# Designing a minibinder for a GYD domain-containing protein

The target is a GYD domain-containing protein from Bauldia sp.

Target sequence: MIFITQGRYTEHAMEGMLAKPEDRTPALNQLLERAGARLIDAYWTMGESDFLVIVEAENEHEWMKVLALTASTGGLCDLKTMVAISTADGKKAFEGAKALKESFHPAGED

Starting binder sequence: GPEELRELAERLIEAFDELAEEDPDLAESLQSLRNFLRALVAAVEADPESEFTPEDLVEEAKEYVEALVFTGMGLSQEEAEAIVEVIEEVAS

Structure prediction before any mutation:
Amino acid sequence: MIFITQGRYTEHAMEGMLAKPEDRTPALNQLLERAGARLIDAYWTMGESDFLVIVEAENEHEWMKVLALTASTGGLCDLKTMVAISTADGKKAFEGAKALKESFHPAGED
Amino acid sequence: GPEELRELAERLIEAFDELAEEDPDLAESLQSLRNFLRALVAAVEADPESEFTPEDLVEEAKEYVEALVFTGMGLSQEEAEAIVEVIEEVAS
Repeated sequence: MIFITQGRYTEHAMEGMLAKPEDRTPALNQLLERAGARLIDAYWTMGESDFLVIVEAENEHEWMKVLALTASTGGLCDLKTMVAISTADGKKAFEGAKALKESFHPAGED
Repeated sequence: GPEELRELAERLIEAFDELAEEDPDLAESLQSLRNFLRALVAAVEADPESEFTPEDLVEEAKEYVEALVFTGMGLSQEEAEAIVEVIEEVAS
């Protein structure tokens, strides 16, 4: 399943990042691999959120474990997660819905 | 068992305490890691049906170290690699 999570870093986390500047994507990738998930992409963002990550995980329970672990460090807040599907899978969903709609019998057809 | 899990956690905590004395820049991050291990053991001991093993503890400790790096909570990747090596030595 594909998950898109946005969130913010706490003030303490930002101070820590400023004190030791580095690309932290390798650490995120290692964490996700240990947890049986896959990093698709990660970004710094501006505005209401500080980061956005796109990941593949088995299910919502497995992804929630990673979110709980990372939040428990005290470095993250305001986490928001969406479940996503590819545009190709979106097409398949509409094909399935069309087939289901076509299988309906209008009132009075028996 | 629960006793083996607690003994491993105590050995890890002692090793982290020694490392924090050697490198004060890591002290806050290692305190967070020690607190994480204490909380994890307490949660396992509170659950009589837990099947959590010492090997699970090692893996959770490594995951938390990487989480500290990713979340900006006091570790660089290089420092995290050194801590993971200590975890592996204690657990071997």

Every structure and binding outcome described here is a computational prediction, not a measurement.

## Round 1

What does T71Y/M73S do to the starting design, our first parent?

Result: The pair is predicted to weaken binding greatly, and the parent stays. In the parent, binder T71 on helix 3 rests against target T70 and L76 and hydrogen-bonds to target T73. Binder M73, in the following loop, lies across target H12, A13 and T73 through G75. The variant cannot be placed reliably. Tyrosine may crowd its site, and serine may leave too much uncovered.

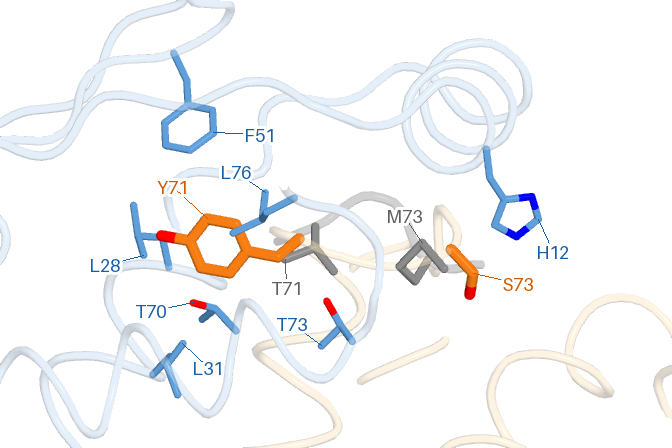
T71Y/M73S near target H12, T70, T73 and L76, with old side chains in gray, new ones in orange and target residues in blue. These views use one predicted model apiece and draw its polar contacts as dashes; only those that persist from model to model count as bonds in the text.

## Round 2

How does the binder respond to two aromatic rings, K62W/M73Y?

Result: The predicted effect is strongly negative. On helix 3, W62 still touches target R34 and removes a positive charge from beside it. Binder Y73, however, keeps only target H12 and T73, losing A13, G74 and G75. A rigid ring may follow this surface less well than flexible methionine, though neither edit is tested alone.

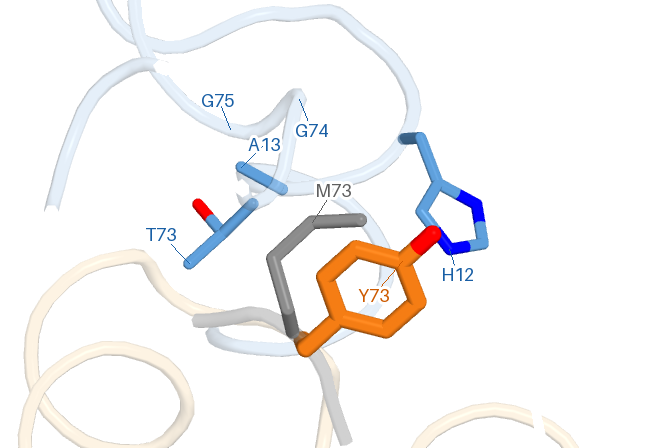
M73Y with target H12, A13, T73, G74 and G75.

## Round 3

What happens with E63W/A67T/G72T, in helix 3 and the loop after it?

Result: This set is predicted to diminish binding sharply. In the parent, binder E63 meets target L31 and R34, binder A67 sits against target L69 and T70, and binder G72 skims target M17, R24 and their neighbors. The variant has no dependable binding position. All three replacements add bulk, so crowding is plausible, but its source is unclear.

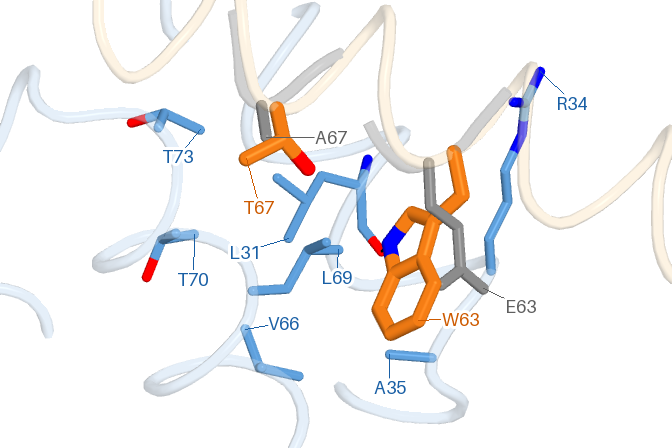
E63W/A67T with target L31, R34, L69 and T70.

## Round 4

What about a single edit on helix 3, E66L?

Result: E66L is predicted to strengthen binding, and this design becomes the parent. The binder's glutamate lay against target Q30 and L31 without forming a salt bridge. Leucine keeps both contacts and adds target A27. Its shape and nonpolar surface probably suit the patch around A27 and L31, where partly burying a charge would be costly.

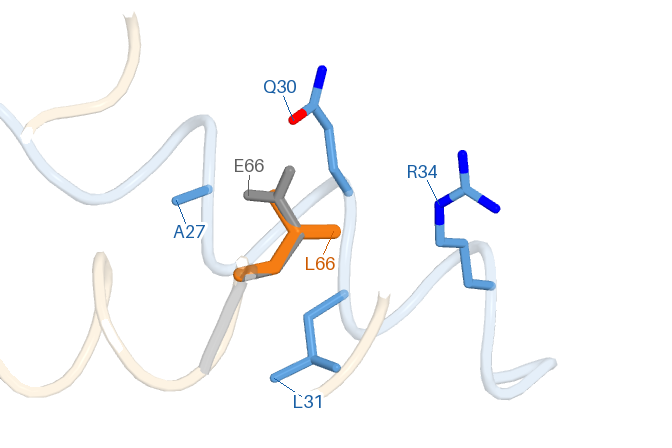
E66L with target A27, Q30, L31 and R34.

## Round 5

Valine is nearly the same shape as threonine, so what does T71V do?

Result: On its own, it is predicted to be very harmful. Binder V71 touches target T73, G75 and L76, but the hydrogen bond to T73 and the contact with target T70 disappear. Binder L66 also loses target A27. Since the edit swaps a hydroxyl for a methyl, that hydrogen bond likely helps seat the helix.

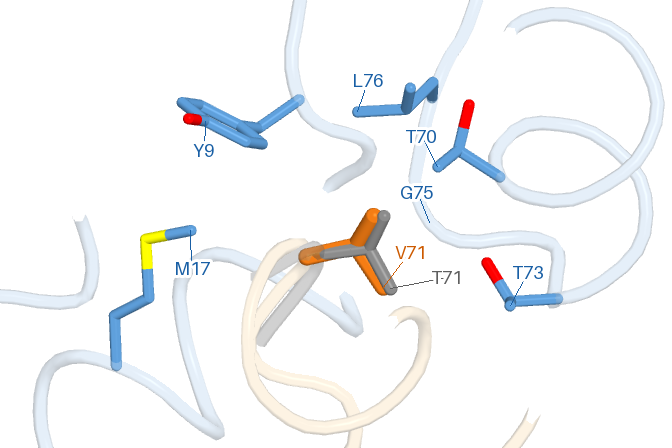
T71V with target T70, T73, G75 and L76.

## Round 6

How do three nonpolar replacements, E63M/L66V/L75I, fare together?

Result: They are predicted to weaken binding. Binder M63 adds target L69 to its contacts with L31 and R34, and binder V66 keeps leucine's partners. In the loop, binder I75 only grazes the target, and the backbone hydrogen bond to target R24 is gone. Isoleucine branches close to the backbone and may distort the loop, although the blame cannot be assigned to one edit.

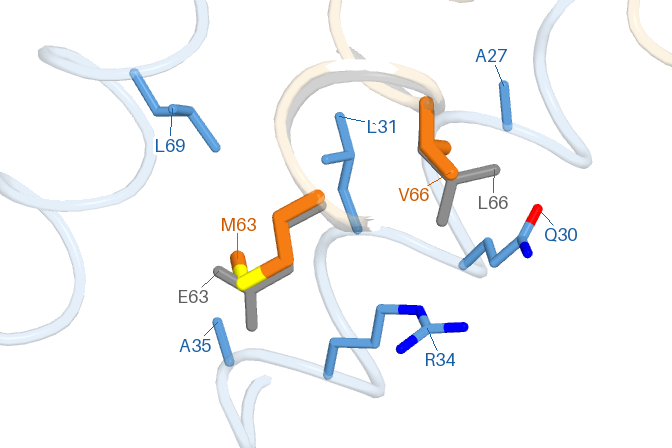
L66V and E63M with target A27, Q30, L31, R34 and L69.

## Round 7

Where does K62R/G72P/L75F leave the design?

Result: The trio is predicted to diminish binding substantially. Binder R62 keeps a positive charge beside target R34, and binder F75 keeps the backbone bond to target R24. Binder P72 now presses against target Y9, A13, M17 and R24, while binder Q77 loses its hydrogen bond to target Q30. The added contacts do not explain the outcome. Proline may forbid a backbone turn that glycine allows.

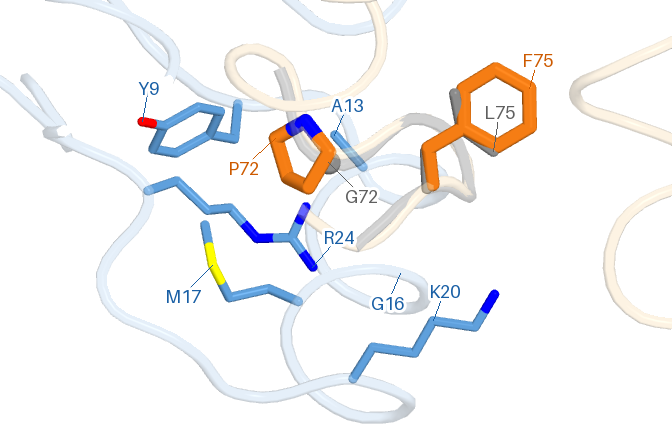
G72P/L75F with target Y9, A13, M17, K20 and R24.

## Round 8

What comes of putting a charge in the binder's loop with G74D?

Result: The predicted effect is negative, and large. Binder D74 retains glycine's backbone hydrogen bond to target K20 and adds a salt bridge to it, so the contacts alone suggest the opposite. The loop may need a backbone shape that comes easily only to glycine, and an exposed salt bridge often repays little of such strain.

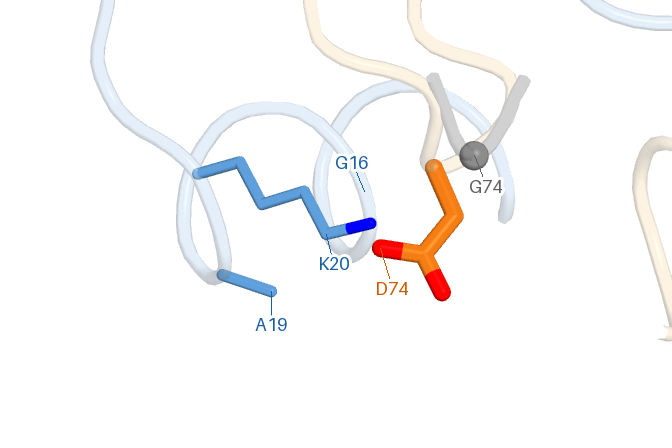
G74D with target G16, A19 and K20.

## Round 9

How does helix 3 take L68F/V69I?

Result: These edits are predicted to weaken binding severely. In the parent, binder L68 touches target T73, while binder V69 touches target A27 and hydrogen-bonds through its backbone to target R24. No trustworthy pose emerges for the variant. Both side chains grow, and either could disturb how the end of the helix sits.

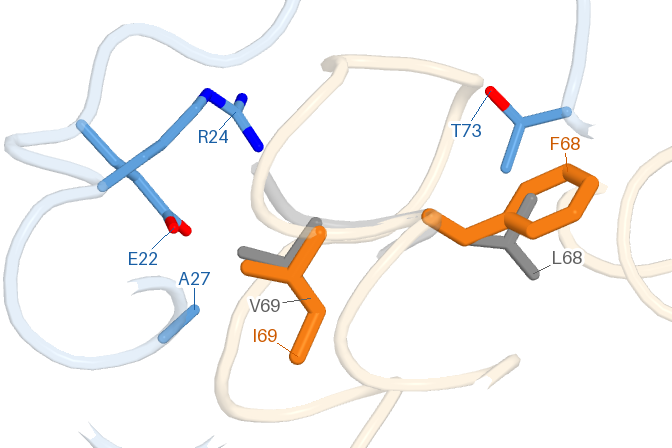
L68F/V69I with target E22, R24, A27 and T73.

## Round 10

What follows from removing a charge on helix 4 with E81Q?

Result: The edit is predicted to be harmless but brings no clear gain, so the parent stays. Neither glutamate nor glutamine makes a lasting contact with the target, which probably explains why the charge matters so little.

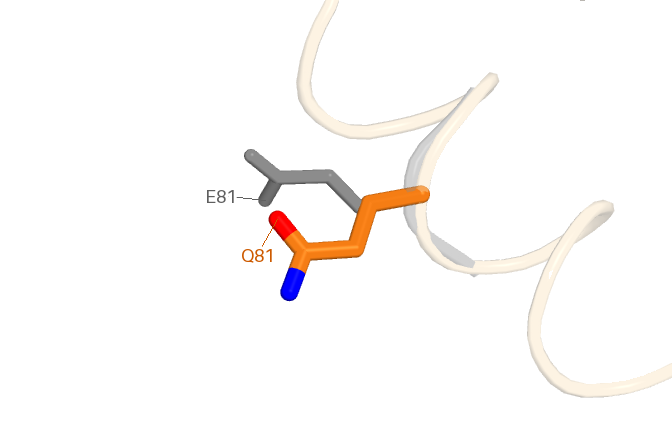
E81Q, with no target residue close enough to be drawn.

## Round 11

What does E63M/S76N/Q77F do across helix 3, the loop and helix 4?

Result: The combination is predicted to boost binding and becomes the parent. Binder M63 keeps target L31 and R34 and gains A35. Binder N76 settles against target K20, which serine only brushed. Binder F77 gives up the hydrogen bond to target Q30 but keeps its backbone bond to target E22, and its ring covers target P26, A27 and Q30.

Burying more nonpolar surface may outweigh the lost bond. No edit earns the credit alone, and E63M also appeared in round 6, with different partners and the opposite outcome.

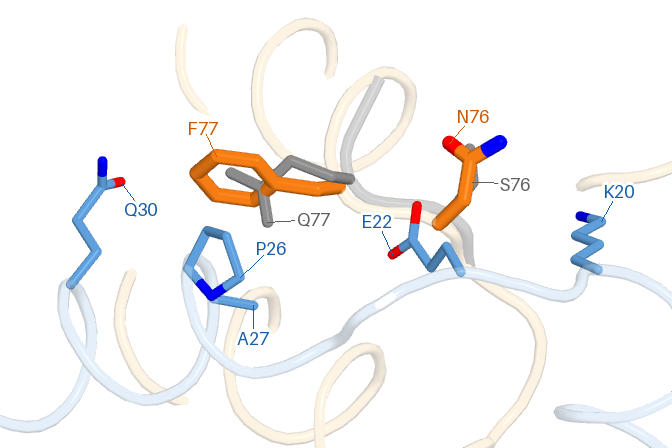
Q77F and S76N with target K20, E22, P26, A27 and Q30.

## Round 12

How does the new parent respond to E59F/L66M/E79D?

Result: The set is predicted to be very harmful. On helix 3, binder F59 still touches target R34 but cannot form glutamate's salt bridge. Binder M66 keeps leucine's partners, and binder D79 on helix 4 keeps the salt bridge to target K20. The lost charge pair is the most visible suspect, especially with binder K62 still near the positive R34.

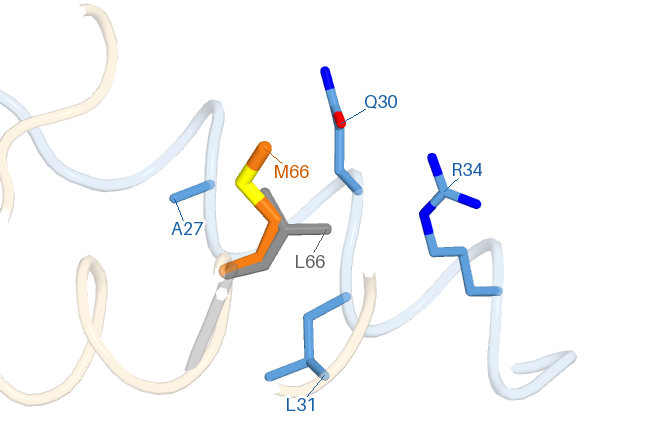
L66M with target A27, Q30, L31 and R34.

## Round 13

What is the effect of A67I, a larger side chain on helix 3?

Result: A67I alone is predicted to diminish binding greatly. Alanine touches target T70 in this parent, and isoleucine reaches target L31, L69 and T73 as well. Its neighbors pay for this: binder Y64 loses target L69, and binder T71 loses target T70. The larger residue seems to wedge the helix out of position, which would also fit the A67T variant of round 3.

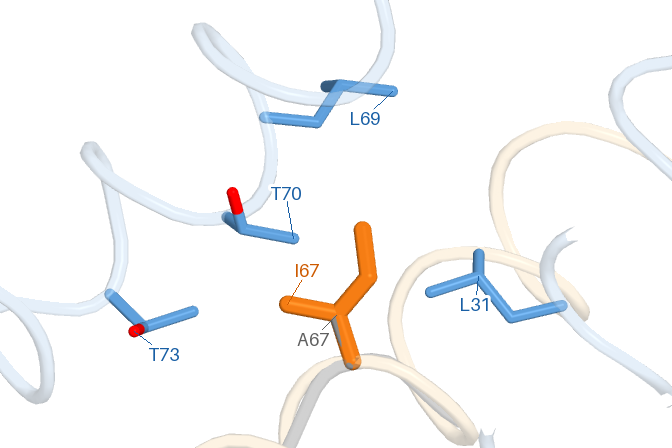
A67I with target L31, L69, T70 and T73.

## Round 14

What about two conservative edits on helix 3, E60D/L66I?

Result: The predicted effect is negative. Binder D60 loses glutamate's faint contact with target L69. Binder I66 keeps target A27, Q30 and L31 and adds R34, while binder A67 shifts from target T70 to L69. The helix may sit differently, and both new residues generally favor helices less than the old ones, but the cause is unresolved.

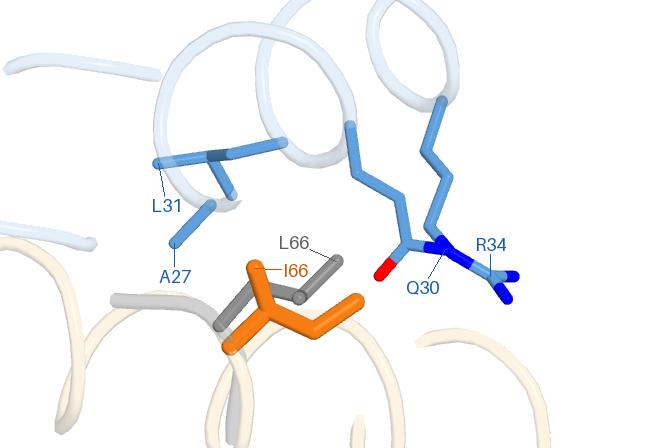
L66I with target A27, Q30, L31 and R34.

## Round 15

How does L66E/A67L/F70Y fare, again on helix 3?

Result: It is predicted to weaken binding drastically, and the modelled placement becomes uncertain. The set undoes round 4, enlarges binder A67 beside target T70, and adds a hydroxyl to binder F70, which rests against the nonpolar target L28. The first two edits run against what rounds 4 and 13 show, so little can be concluded about the tyrosine.

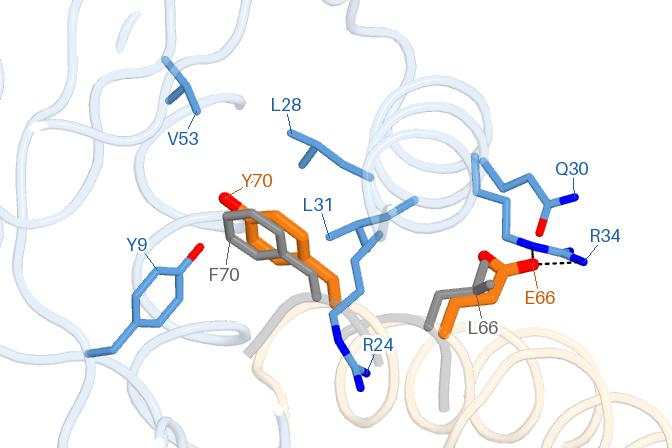
F70Y and L66E with target R24, L28, Q30 and L31.

## Round 16

What happens under V69L/N76F/F77Y?

Result: The edits are predicted to diminish binding steeply. Binder L69 and F76 keep their predecessors' contacts. Binder Y77 forms hydrogen bonds to the backbone of target D23 and A27, but loses its own backbone bond to target E22 and its contact with target Q30. Binder L66 also loses target A27. The new bonds may come at the price of a shifted helix 4, though any of the edits could be responsible.

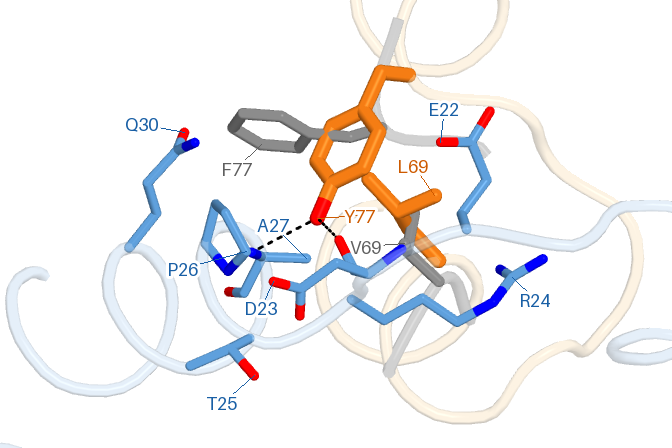
F77Y and V69L with target E22, D23, P26, A27 and Q30.

## Round 17

What does F70V/V84I do, with one side chain shrinking and one growing?

Result: The pair is predicted to be helpful and is carried forward. On helix 3, binder V70 keeps target L28 and gains A27. On helix 4, binder I84 only skirts target Q30 and R34, much as valine skirted R34. A compact residue at 70 may let the helix settle more snugly, but the two edits are not separated.

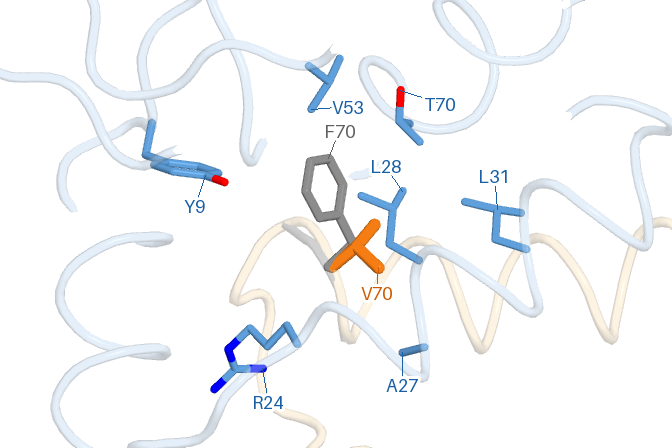
F70V with target R24, A27, L28 and L31.

## What the target asks of a binder

The best design overall comes from round 17. It carries E63M/E66L/F70V/S76N/Q77F/V84I, has a confidently modelled interface, and is predicted to bind far more strongly than the start.

Final binder sequence: GPEELRELAERLIEAFDELAEEDPDLAESLQSLRNFLRALVAAVEADPESEFTPEDLVEEAKMYVLALVVTGMGLNFEEAEAIIEVIEEVAS

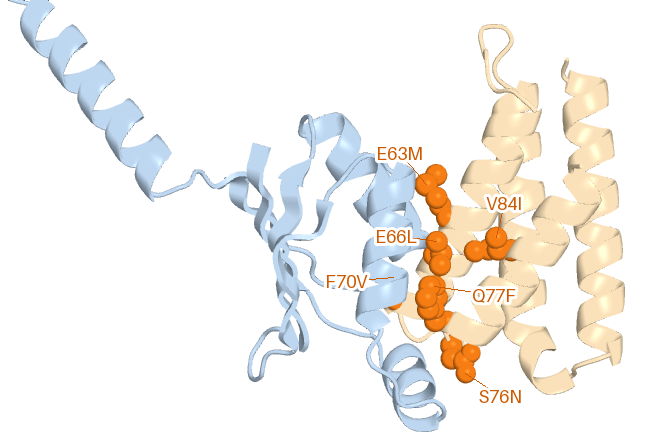
The final complex, with the target in pale blue, the binder in pale orange and side chains that differ from the start as orange spheres.

The predictions favor nonpolar cover over the target helix running from P26 to A35. Leucine at binder position 66 has the clearest support, while binder M63, V70 and F77 succeed as parts of combinations. Farther along the interface, they favor a small alanine at binder 67, against target T70, and threonine at 71, whose hydroxyl bonds to target T73.

In the binder's loop, the predictions favor keeping glycine at 74 and, less certainly, glycine at 72 and methionine at 73. The best design also retains backbone hydrogen bonds to target K20, E22 and R24, and salt bridges from binder E59 to target R34 and binder E79 to target K20.

The edits to avoid are those that enlarge binder 67, remove the hydroxyl at 71 or constrain the loop. An extra contact or salt bridge is no guarantee of better predicted binding, and it should be weighed against what its neighbors lose.